# Designing a minibinder against a Nitrospirota cytochrome c domain protein

Our target is a cytochrome c domain-containing protein from a Nitrospirota bacterium.

Target sequence: MRTLNILNARWSSTSVMILAAVICLAQSADAGRDPDPNIGRQLYQSYCLVCHGPHGDTKGPLAVKLNLKPENLASDKYQKKSISEMALIIGGYERMAGKKMPIWRRAIPESNIEHIAAYIAQIKSADLRFIGDPRRGRLIFRNSCVACHGSRGKGTGILAKLIGAPMSDFSNPESVKRYSDKALLMIIRKGKDKFMPGWEGTLNNKEIVDVASYVRSLSK

Starting binder: SDLDLSKEAQLEKLFRNLVHFYRRAKRVIRKQKKPTKKQRKENKNFARFLLMFAKAVLRAIQSGELSHDDPEKQKEIIKTLKKIIKDAKAIIAQ

Predicted structure:
Amino acid sequence: MRTLNILNARWSSTSVMILAAVICLAQSADAGRDPDPNIGRQLYQSYCLVCHGPHGDTKGPLAVKLNLKPENLASDKYQKKSISEMALIIGGYERMAGKKMPIWRRAIPESNIEHIAAYIAQIKSADLRFIGDPRRGRLIFRNSCVACHGSRGKGTGILAKLIGAPMSDFSNPESVKRYSDKALLMIIRKGKDKFMPGWEGTLNNKEIVDVASYVRSLSK
Amino acid sequence: SDLDLSKEAQLEKLFRNLVHFYRRAKRVIRKQKKPTKKQRKENKNFARFLLMFAKAVLRAIQSGELSHDDPEKQKEIIKTLKKIIKDAKAIIAQ
Repeated sequence: MRTLNILNARWSSTSVMILAAVICLAQSADAGRDPDPNIGRQLYQSYCLVCHGPHGDTKGPLAVKLNLKPENLASDKYQKKSISEMALIIGGYERMAGKKMPIWRRAIPESNIEHIAAYIAQIKSADLRFIGDPRRGRLIFRNSCVACHGSRGKGTGILAKLIGAPMSDFSNPESVKRYSDKALLMIIRKGKDKFMPGWEGTLNNKEIVDVASYVRSLSK
Repeated sequence: SDLDLSKEAQLEKLFRNLVHFYRRAKRVIRKQKKPTKKQRKENKNFARFLLMFAKAVLRAIQSGELSHDDPEKQKEIIKTLKKIIKDAKAIIAQ
């Protein structure tokens, strides 16, 4: 390690300063950052989903296997709580009945608990069953989507044929079940490829949510 | 399916849908007194979609793949398609 010691003389001072700066920036960004539901989603998937399920409404695979009864995080009881209140519950600062929920302050940083709480606060807001109106969505779909997707979403739109664009059949559940409700909304908002334009700015958020609800309903 | 419709019915359906998009986009842009950087990007992205759509319909008329039985209506459709193409190009160039 003699060359590493020489590199440590030249690199350890510079590398320690760069590494310390990177660590401090990462720690400072997390510590000084408002709770971020995007970070929280990844943490929820890693720590919480196994019991609370992908939608926060129970029936995670471990809870089923162990016959646990986790709290329904999508319920009004939990959706009315502030991020701070949820963070206290997740961290184990409040007394917990049921006793199988880990005391997360012992395992993960407080900022990460706050990120999880921010995700939980939005977990119902991305559920199209609760936020979208598929009847309004049908009207929007007819005016905005049928040229490519076809009148019943079967991928038989006249424009798609004219331009050679491949289209999914929304009436086939296997075509759409791979997309979460949040992913479907993001595709409509931002676009997907050179054929599916982003609709953010042309349709308002309510219209986007309603048409996404209609698309989800086509695969019954 | 819409693909089983006559050439005239297919053209009328596409044209009505395209005009709806064009009018919606114009209304959105007209409300933007001084568009933000994000709004300008969104306007350009949607204008690229309008351009592709209008060009595809125009090419389909020129090739005979789509047509209108009334020659005067077909001339009006072509004129409108060319206007949509021009306006879309102007937005993209901003």

Every structure and every effect on binding described here is computed, not measured.

## S1->D/F46->M

We begin with S1->D/F46->M in the binder, and computed binding goes up sharply. In the opening loop, serine only grazes target T156, whereas aspartate hydrogen-bonds to it. On helix 2, methionine keeps the phenylalanine's contact with target T202 but gives up W199. Binder D2 also gains a bond to the backbone of target S151. A better anchored loop may explain the gain, though we cannot separate the swaps. Both go into the working design.

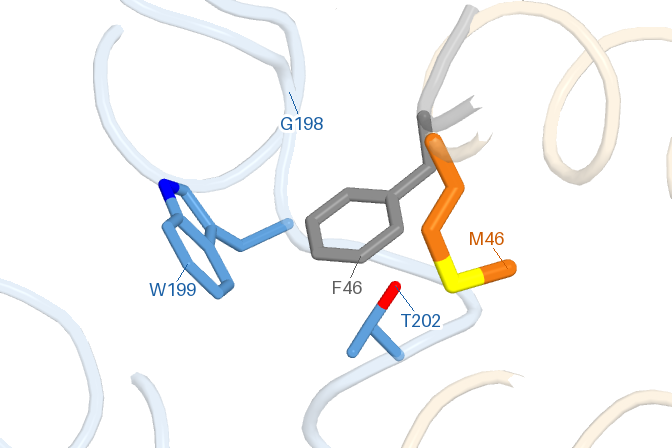
F46->M beside target G198, W199 and T202, with the old side chain gray, the new one orange and the target's residues blue. These views use one predicted model apiece and draw its polar contacts as dashes; only those that persist from model to model count as bonds in the text.

## L3->D/F53->Y

Next comes L3->D/F53->Y, which is predicted to weaken binding greatly. The loop leucine lies against target T156, I158 and K161, while aspartate finds no lasting partner. On helix 2, tyrosine meets target A147 and L159 just as phenylalanine does. Losing the leucine's nonpolar cover is the visible damage, but a hydroxyl in a greasy patch could cost something too. We keep neither swap.

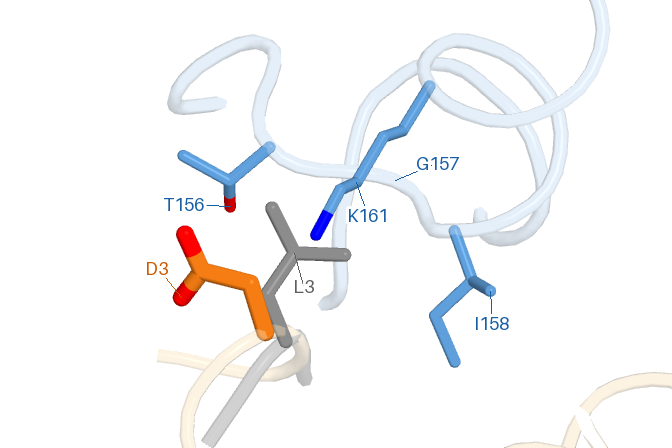
L3->D with target T156, G157, I158 and K161.

## D2->N/F49->M

With D2->N/F49->M, predicted affinity is much lower. Asparagine stays against target I158 but loses the aspartate's hydrogen bonds to S151, and binder K13 lets go of S151 as well. On helix 2, methionine retains target P197 and adds W199. The broken polar network is a plausible cause, although trading a rigid ring for a flexible chain may also contribute. The working design stands.

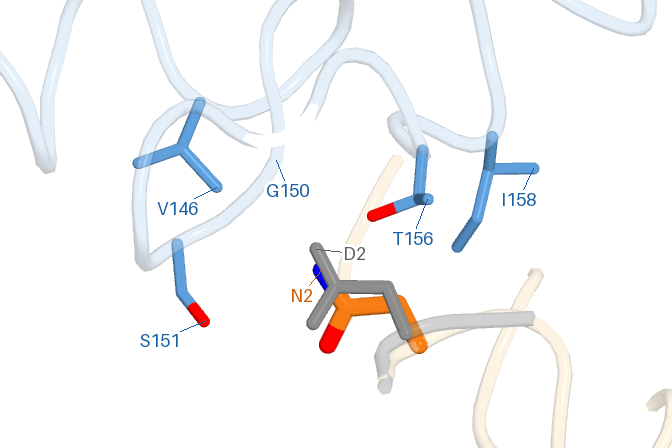
D2->N near target V146, G150, S151, T156 and I158.

## D1->F/L14->Q

The variant D1->F/L14->Q underperforms badly in silico. It cannot be placed reliably on the target, so we have no new contacts to read. We do know what is removed: the aspartate that bonds to target T156, and a helix 1 leucine nestled among target A147, I158 and L159. A polar amide probably suits that hydrophobic spot poorly, but either swap could be responsible, and both are dropped.

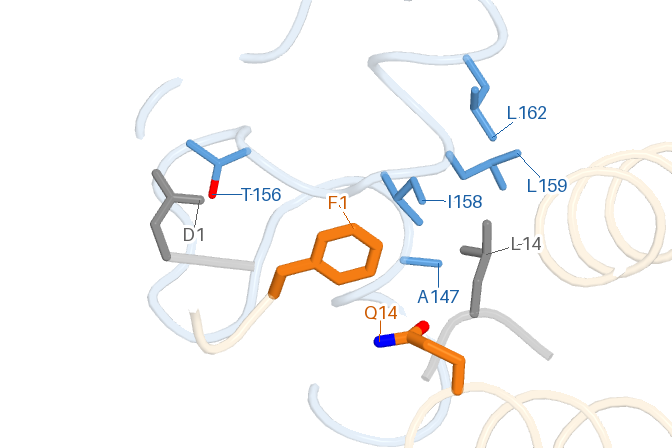
The sites of D1->F/L14->Q, with target A147, T156, I158, L159 and L162.

## R24->W/F49->M

For R24->W/F49->M, computed binding goes down steeply. Arginine on helix 1 forms a salt bridge with target E207 and a hydrogen bond to the backbone of T202. Tryptophan merely leans on T202, with no charge to offer the glutamate. Methionine 49 holds target P197, as phenylalanine does. The lost polar bonds seem the likelier cause, though F49->M has now appeared in two poor variants. We set this one aside.

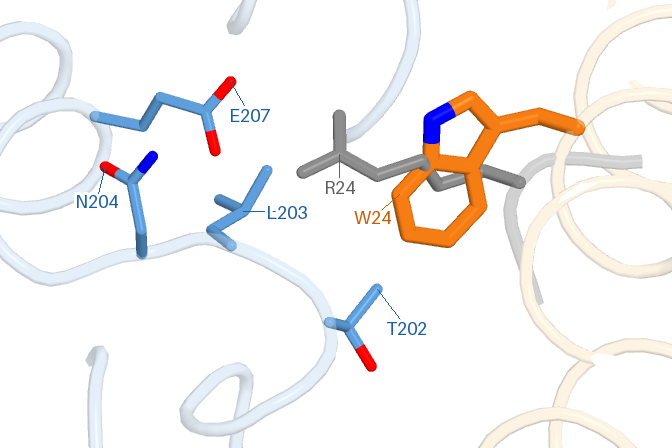
R24->W facing target T202, L203, N204 and E207.

## K13->R/L14->E

Now take K13->R/L14->E, a helix 1 pair predicted to destabilize the complex severely. Arginine only brushes target V146 and S151, losing the lysine's hydrogen bond to the latter. Glutamate keeps target I158 but leaves A147 and L159, and binder D2 and L3 both slip off I158. A charge in this nonpolar patch is probably costly and may unsettle the nearby loop. Neither swap stays.

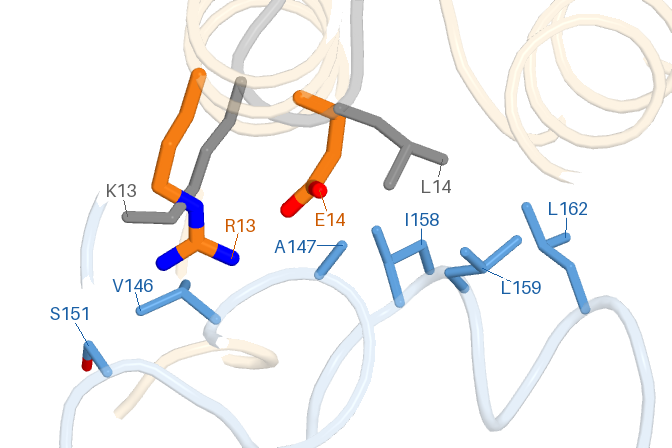
K13->R/L14->E among target V146, A147, S151, I158, L159 and L162.

## L14->W/E42->R

When we try L14->W/E42->R, predicted affinity falls a long way. Tryptophan reaches target A147 and I158 but not L159, with which binder M52 also loses touch. On helix 2, arginine turns a like-charge encounter with target E200 into a salt bridge. That looks favorable, so suspicion falls on the tryptophan, which may be too bulky for the leucine's place. We leave the working design as it is.

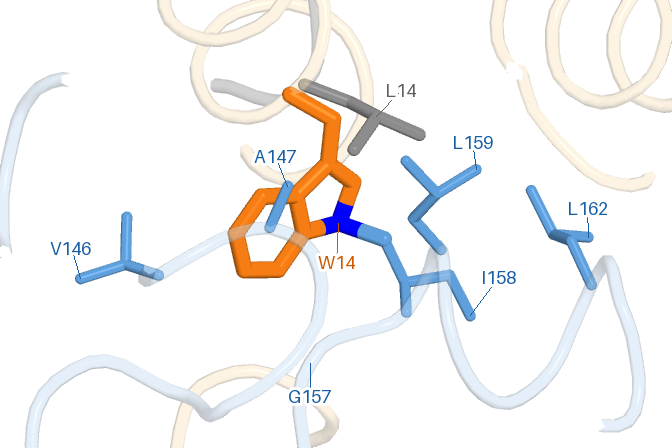
L14->W with target V146, A147, G157, I158, L159 and L162.

## F53->Y/E65->D

The pair F53->Y/E65->D is predicted to weaken binding. Tyrosine again preserves the contacts with target A147 and L159. In the loop after helix 2, glutamate rests against target L162, and the shorter aspartate makes no steady contact. Either the lost reach or a poorly accommodated hydroxyl could account for the decline. New hydrogen bonds to target N143 do not make up for it, and we move on without these swaps.

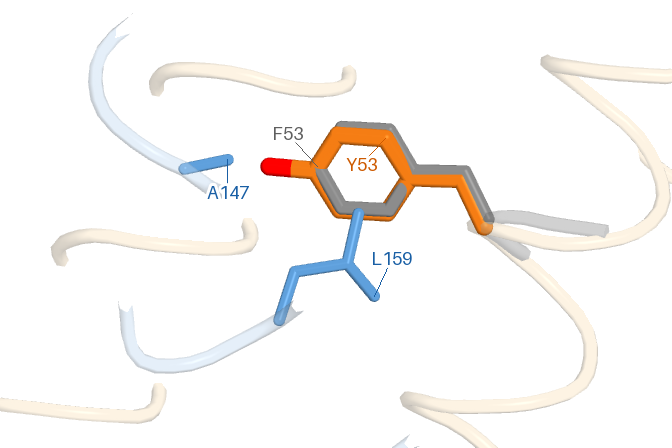
F53->Y beside target A147 and L159.

## F21->Y/F49->L

With F21->Y/F49->L, computed binding is essentially unchanged. On helix 1, tyrosine keeps target W199 and extends to T202. Leucine 49 keeps target P197 and picks up W199, while binder K38 forms a salt bridge with target E200. The added contacts bring no net gain, but they suggest that position 49 need not be aromatic. The working design retains both phenylalanines.

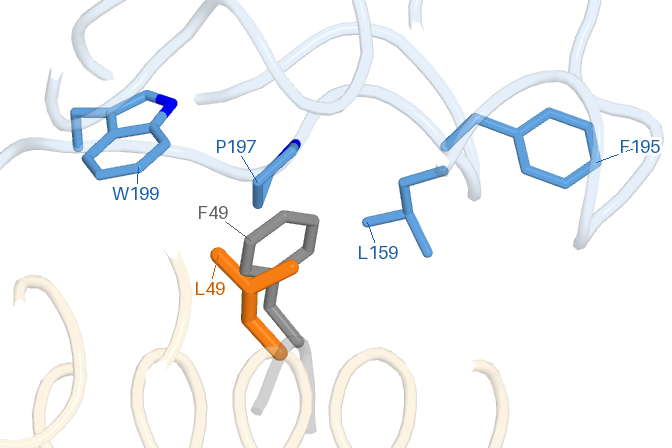
F49->L with target L159, F195, P197 and W199.

## F21->N/E42->Q

The variant F21->N/E42->Q outperforms the working design in silico. Where phenylalanine touches only target W199, asparagine keeps that contact and hydrogen-bonds to S144. Glutamine 42 only skims target E200 and G201, but it removes a negative charge next to E200. Binder K38 now pairs with that glutamate, and binder M46 reaches target W199. The new bond and the relieved repulsion could both help, and we carry both swaps forward.

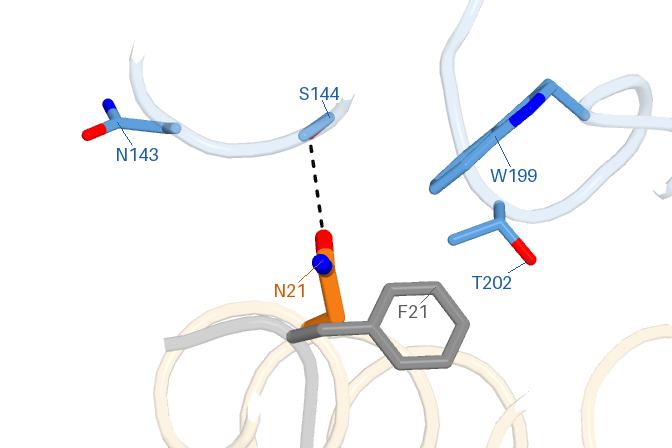
F21->N near target N143, S144, W199 and T202.

## D2->F/F49->L

On this new background, D2->F/F49->L makes predicted affinity far lower. Phenylalanine 2 trades the bonds to target S151 and the contact with I158 for a contact with V146. The binder shifts, pulling its L3 and Q10 away from target I158. Leucine 49 still meets target P197 and W199, and adds T202. Since leucine was tolerated earlier, the disturbed loop is the likelier culprit. We discard the variant.

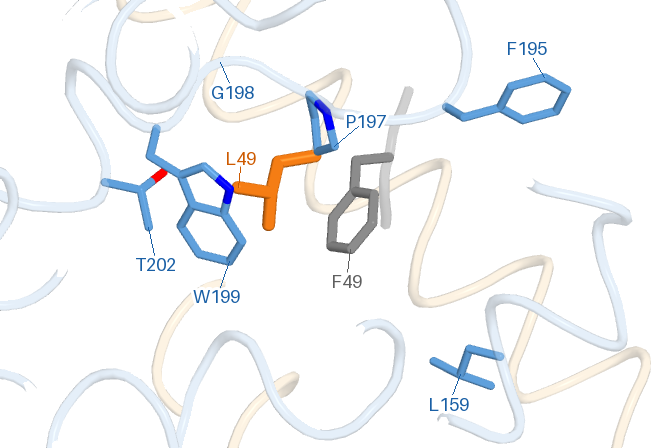
F49->L with target L159, F195, P197, G198, W199 and T202.

## H20->N/L66->A

After H20->N/L66->A, predicted affinity stays about level. On helix 1, asparagine sits against target N143 much as histidine does. The loop leucine has only a glancing contact with target L162, and alanine has no steady one. Neither the histidine ring nor the leucine's bulk seems essential, but with nothing gained, the working design is unchanged.

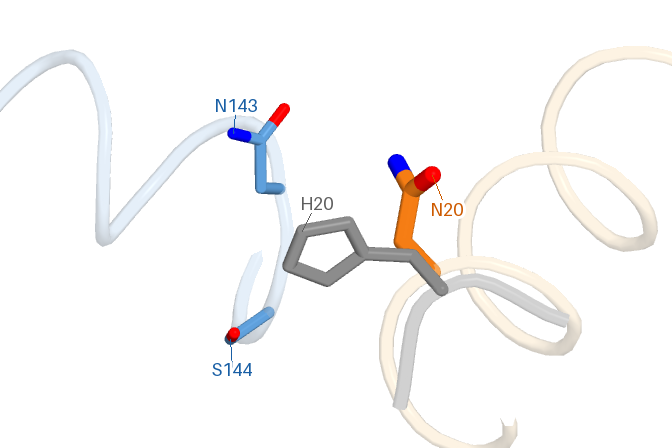
H20->N next to target N143 and S144.

## D2->Q/N17->E

For D2->Q/N17->E, computed binding hardly moves. Glutamine keeps target I158, but the bonds from binder positions 2 and 13 to target S151 disappear. On helix 1, asparagine bonds to the backbone of target R142 and N143; glutamate bonds instead to that of C145, V146 and A147, probably accepting from its NH groups. This new grip may offset the loop's loss, so the aspartate is not indispensable in every setting. We adopt neither swap.

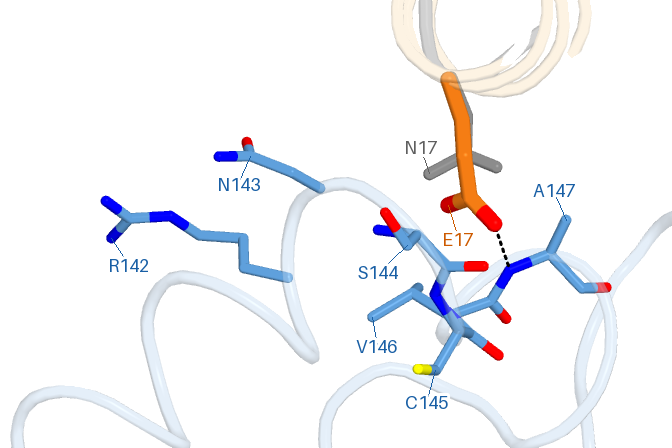
N17->E along target R142, N143, S144, C145, V146 and A147.

## R24->T/F53->R

The combination R24->T/F53->R is predicted to destabilize the complex. Threonine scarcely reaches target T202, and the arginine's backbone hydrogen bond, L203 contact and salt bridge to E207 all go. Arginine 53 keeps target L159 but loses A147, and brings a charge to a hydrophobic surface. Binder N21 also loses its bond to target S144. Either swap could explain the drop, and neither is retained.

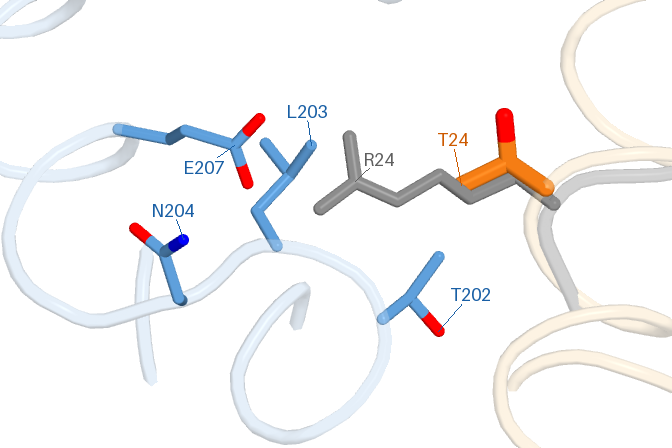
R24->T opposite target T202, L203, N204 and E207.

## K38->V/Q42->R

On helix 2, K38->V/Q42->R performs about the same as the working design in silico. Valine gives up the lysine's salt bridge with target E200, along with its unfavorable closeness to target K190. Arginine 42 inherits both. We seem simply to have moved a positive charge one turn along the helix, so we stay with lysine and glutamine.

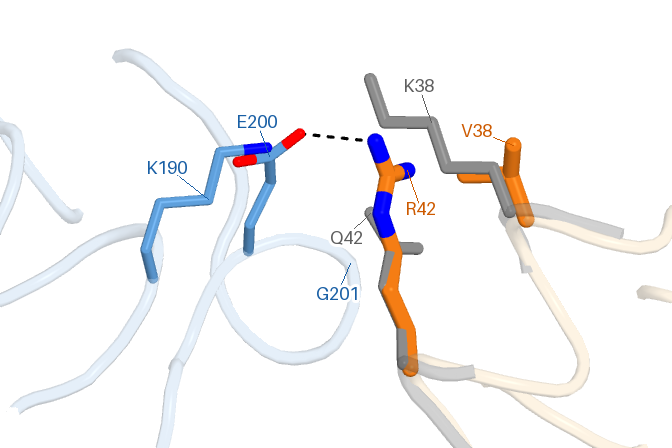
K38->V/Q42->R with target K190, E200 and G201.

## Q42->R/F49->V

With Q42->R/F49->V, computed binding goes down. Arginine again pairs with target E200 near K190, while binder K38 loses its own bridge. Valine holds target P197 but not W199, and binder F53 leaves target A147. Valine may be too small here, and its branched shape is less suited to a helix; the arginine may also just be competing with K38. Both swaps are left behind.

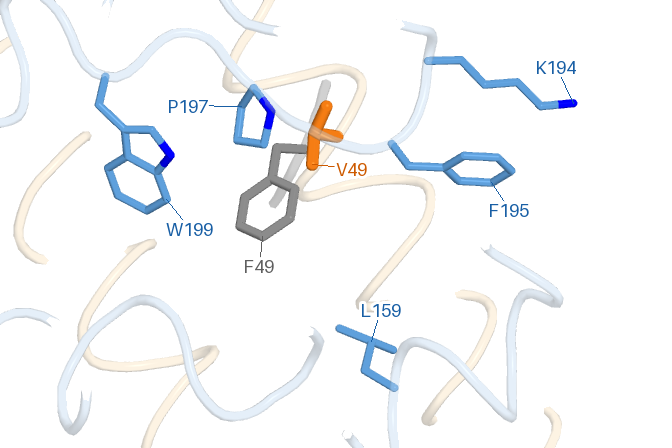
F49->V with target L159, K194, F195, P197 and W199.

## L14->I/Q42->H

The variant L14->I/Q42->H leaves predicted affinity much where it is. Isoleucine keeps target A147 and I158, though it misses L159. Histidine settles against target E200 and G201, and the bridge from binder K38 to E200 is lost. Tryptophan also missed L159, so the milder result here suggests that size and shape at position 14 count for more than that particular contact. The working design holds.

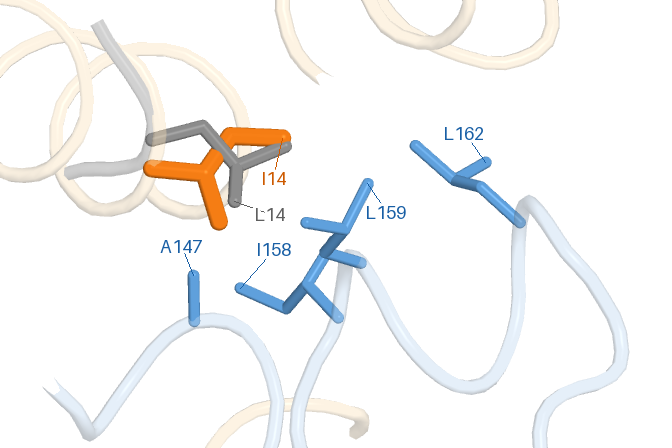
L14->I among target A147, I158, L159 and L162.

## What this target wants from a binder

Our best design carries S1->D/F21->N/E42->Q/F46->M. It is predicted to bind far more strongly than the starting binder, with a confidently modelled interface.

Final binder: DDLDLSKEAQLEKLFRNLVHNYRRAKRVIRKQKKPTKKQRKQNKNMARFLLMFAKAVLRAIQSGELSHDDPEKQKEIIKTLKKIIKDAKAIIAQ

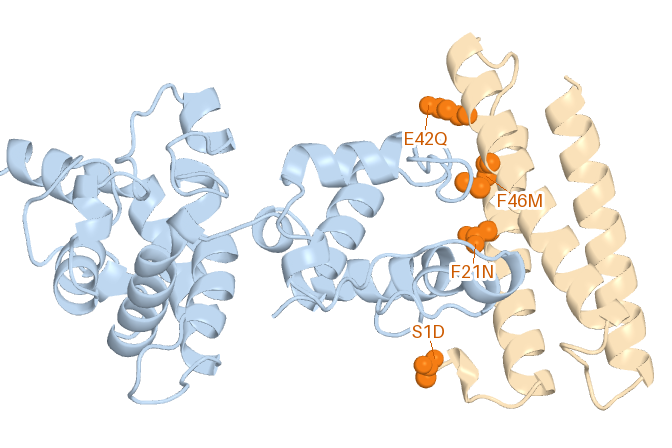
The whole final complex, with the target pale blue, the binder pale orange and the side chains that differ from the start as orange spheres.

Because the swaps come in pairs, our lessons about single positions are inferences. The predictions favor nonpolar cover for target A147, I158 and L159: leucine at binder position 3, leucine or isoleucine at 14, and phenylalanine at 53. Against target P197 and W199, they favor phenylalanine at 49, with leucine apparently tolerated. Methionine at 46 and aspartate at 1 arrive together in the largest predicted gain.

Around these, the predictions favor well-placed polar groups. Binder D2 and K13 bond to target S151, binder N17 to the backbone of target R142 and N143, and binder N21 to target S144. Glutamate at 17 may compensate when the S151 bonds are lost. Arginine at 24 supplies the length and charge to reach target E207. Near target E200, a neutral residue at 42 with lysine at 38 does well, and moving the positive charge to 42 brings no computed gain.

The predictions argue against polar, charged or oversized side chains at 14, aspartate at 3, tyrosine or arginine at 53, methionine or valine at 49, an acid at 42, and giving up R24 or the S151 bonds with nothing in return.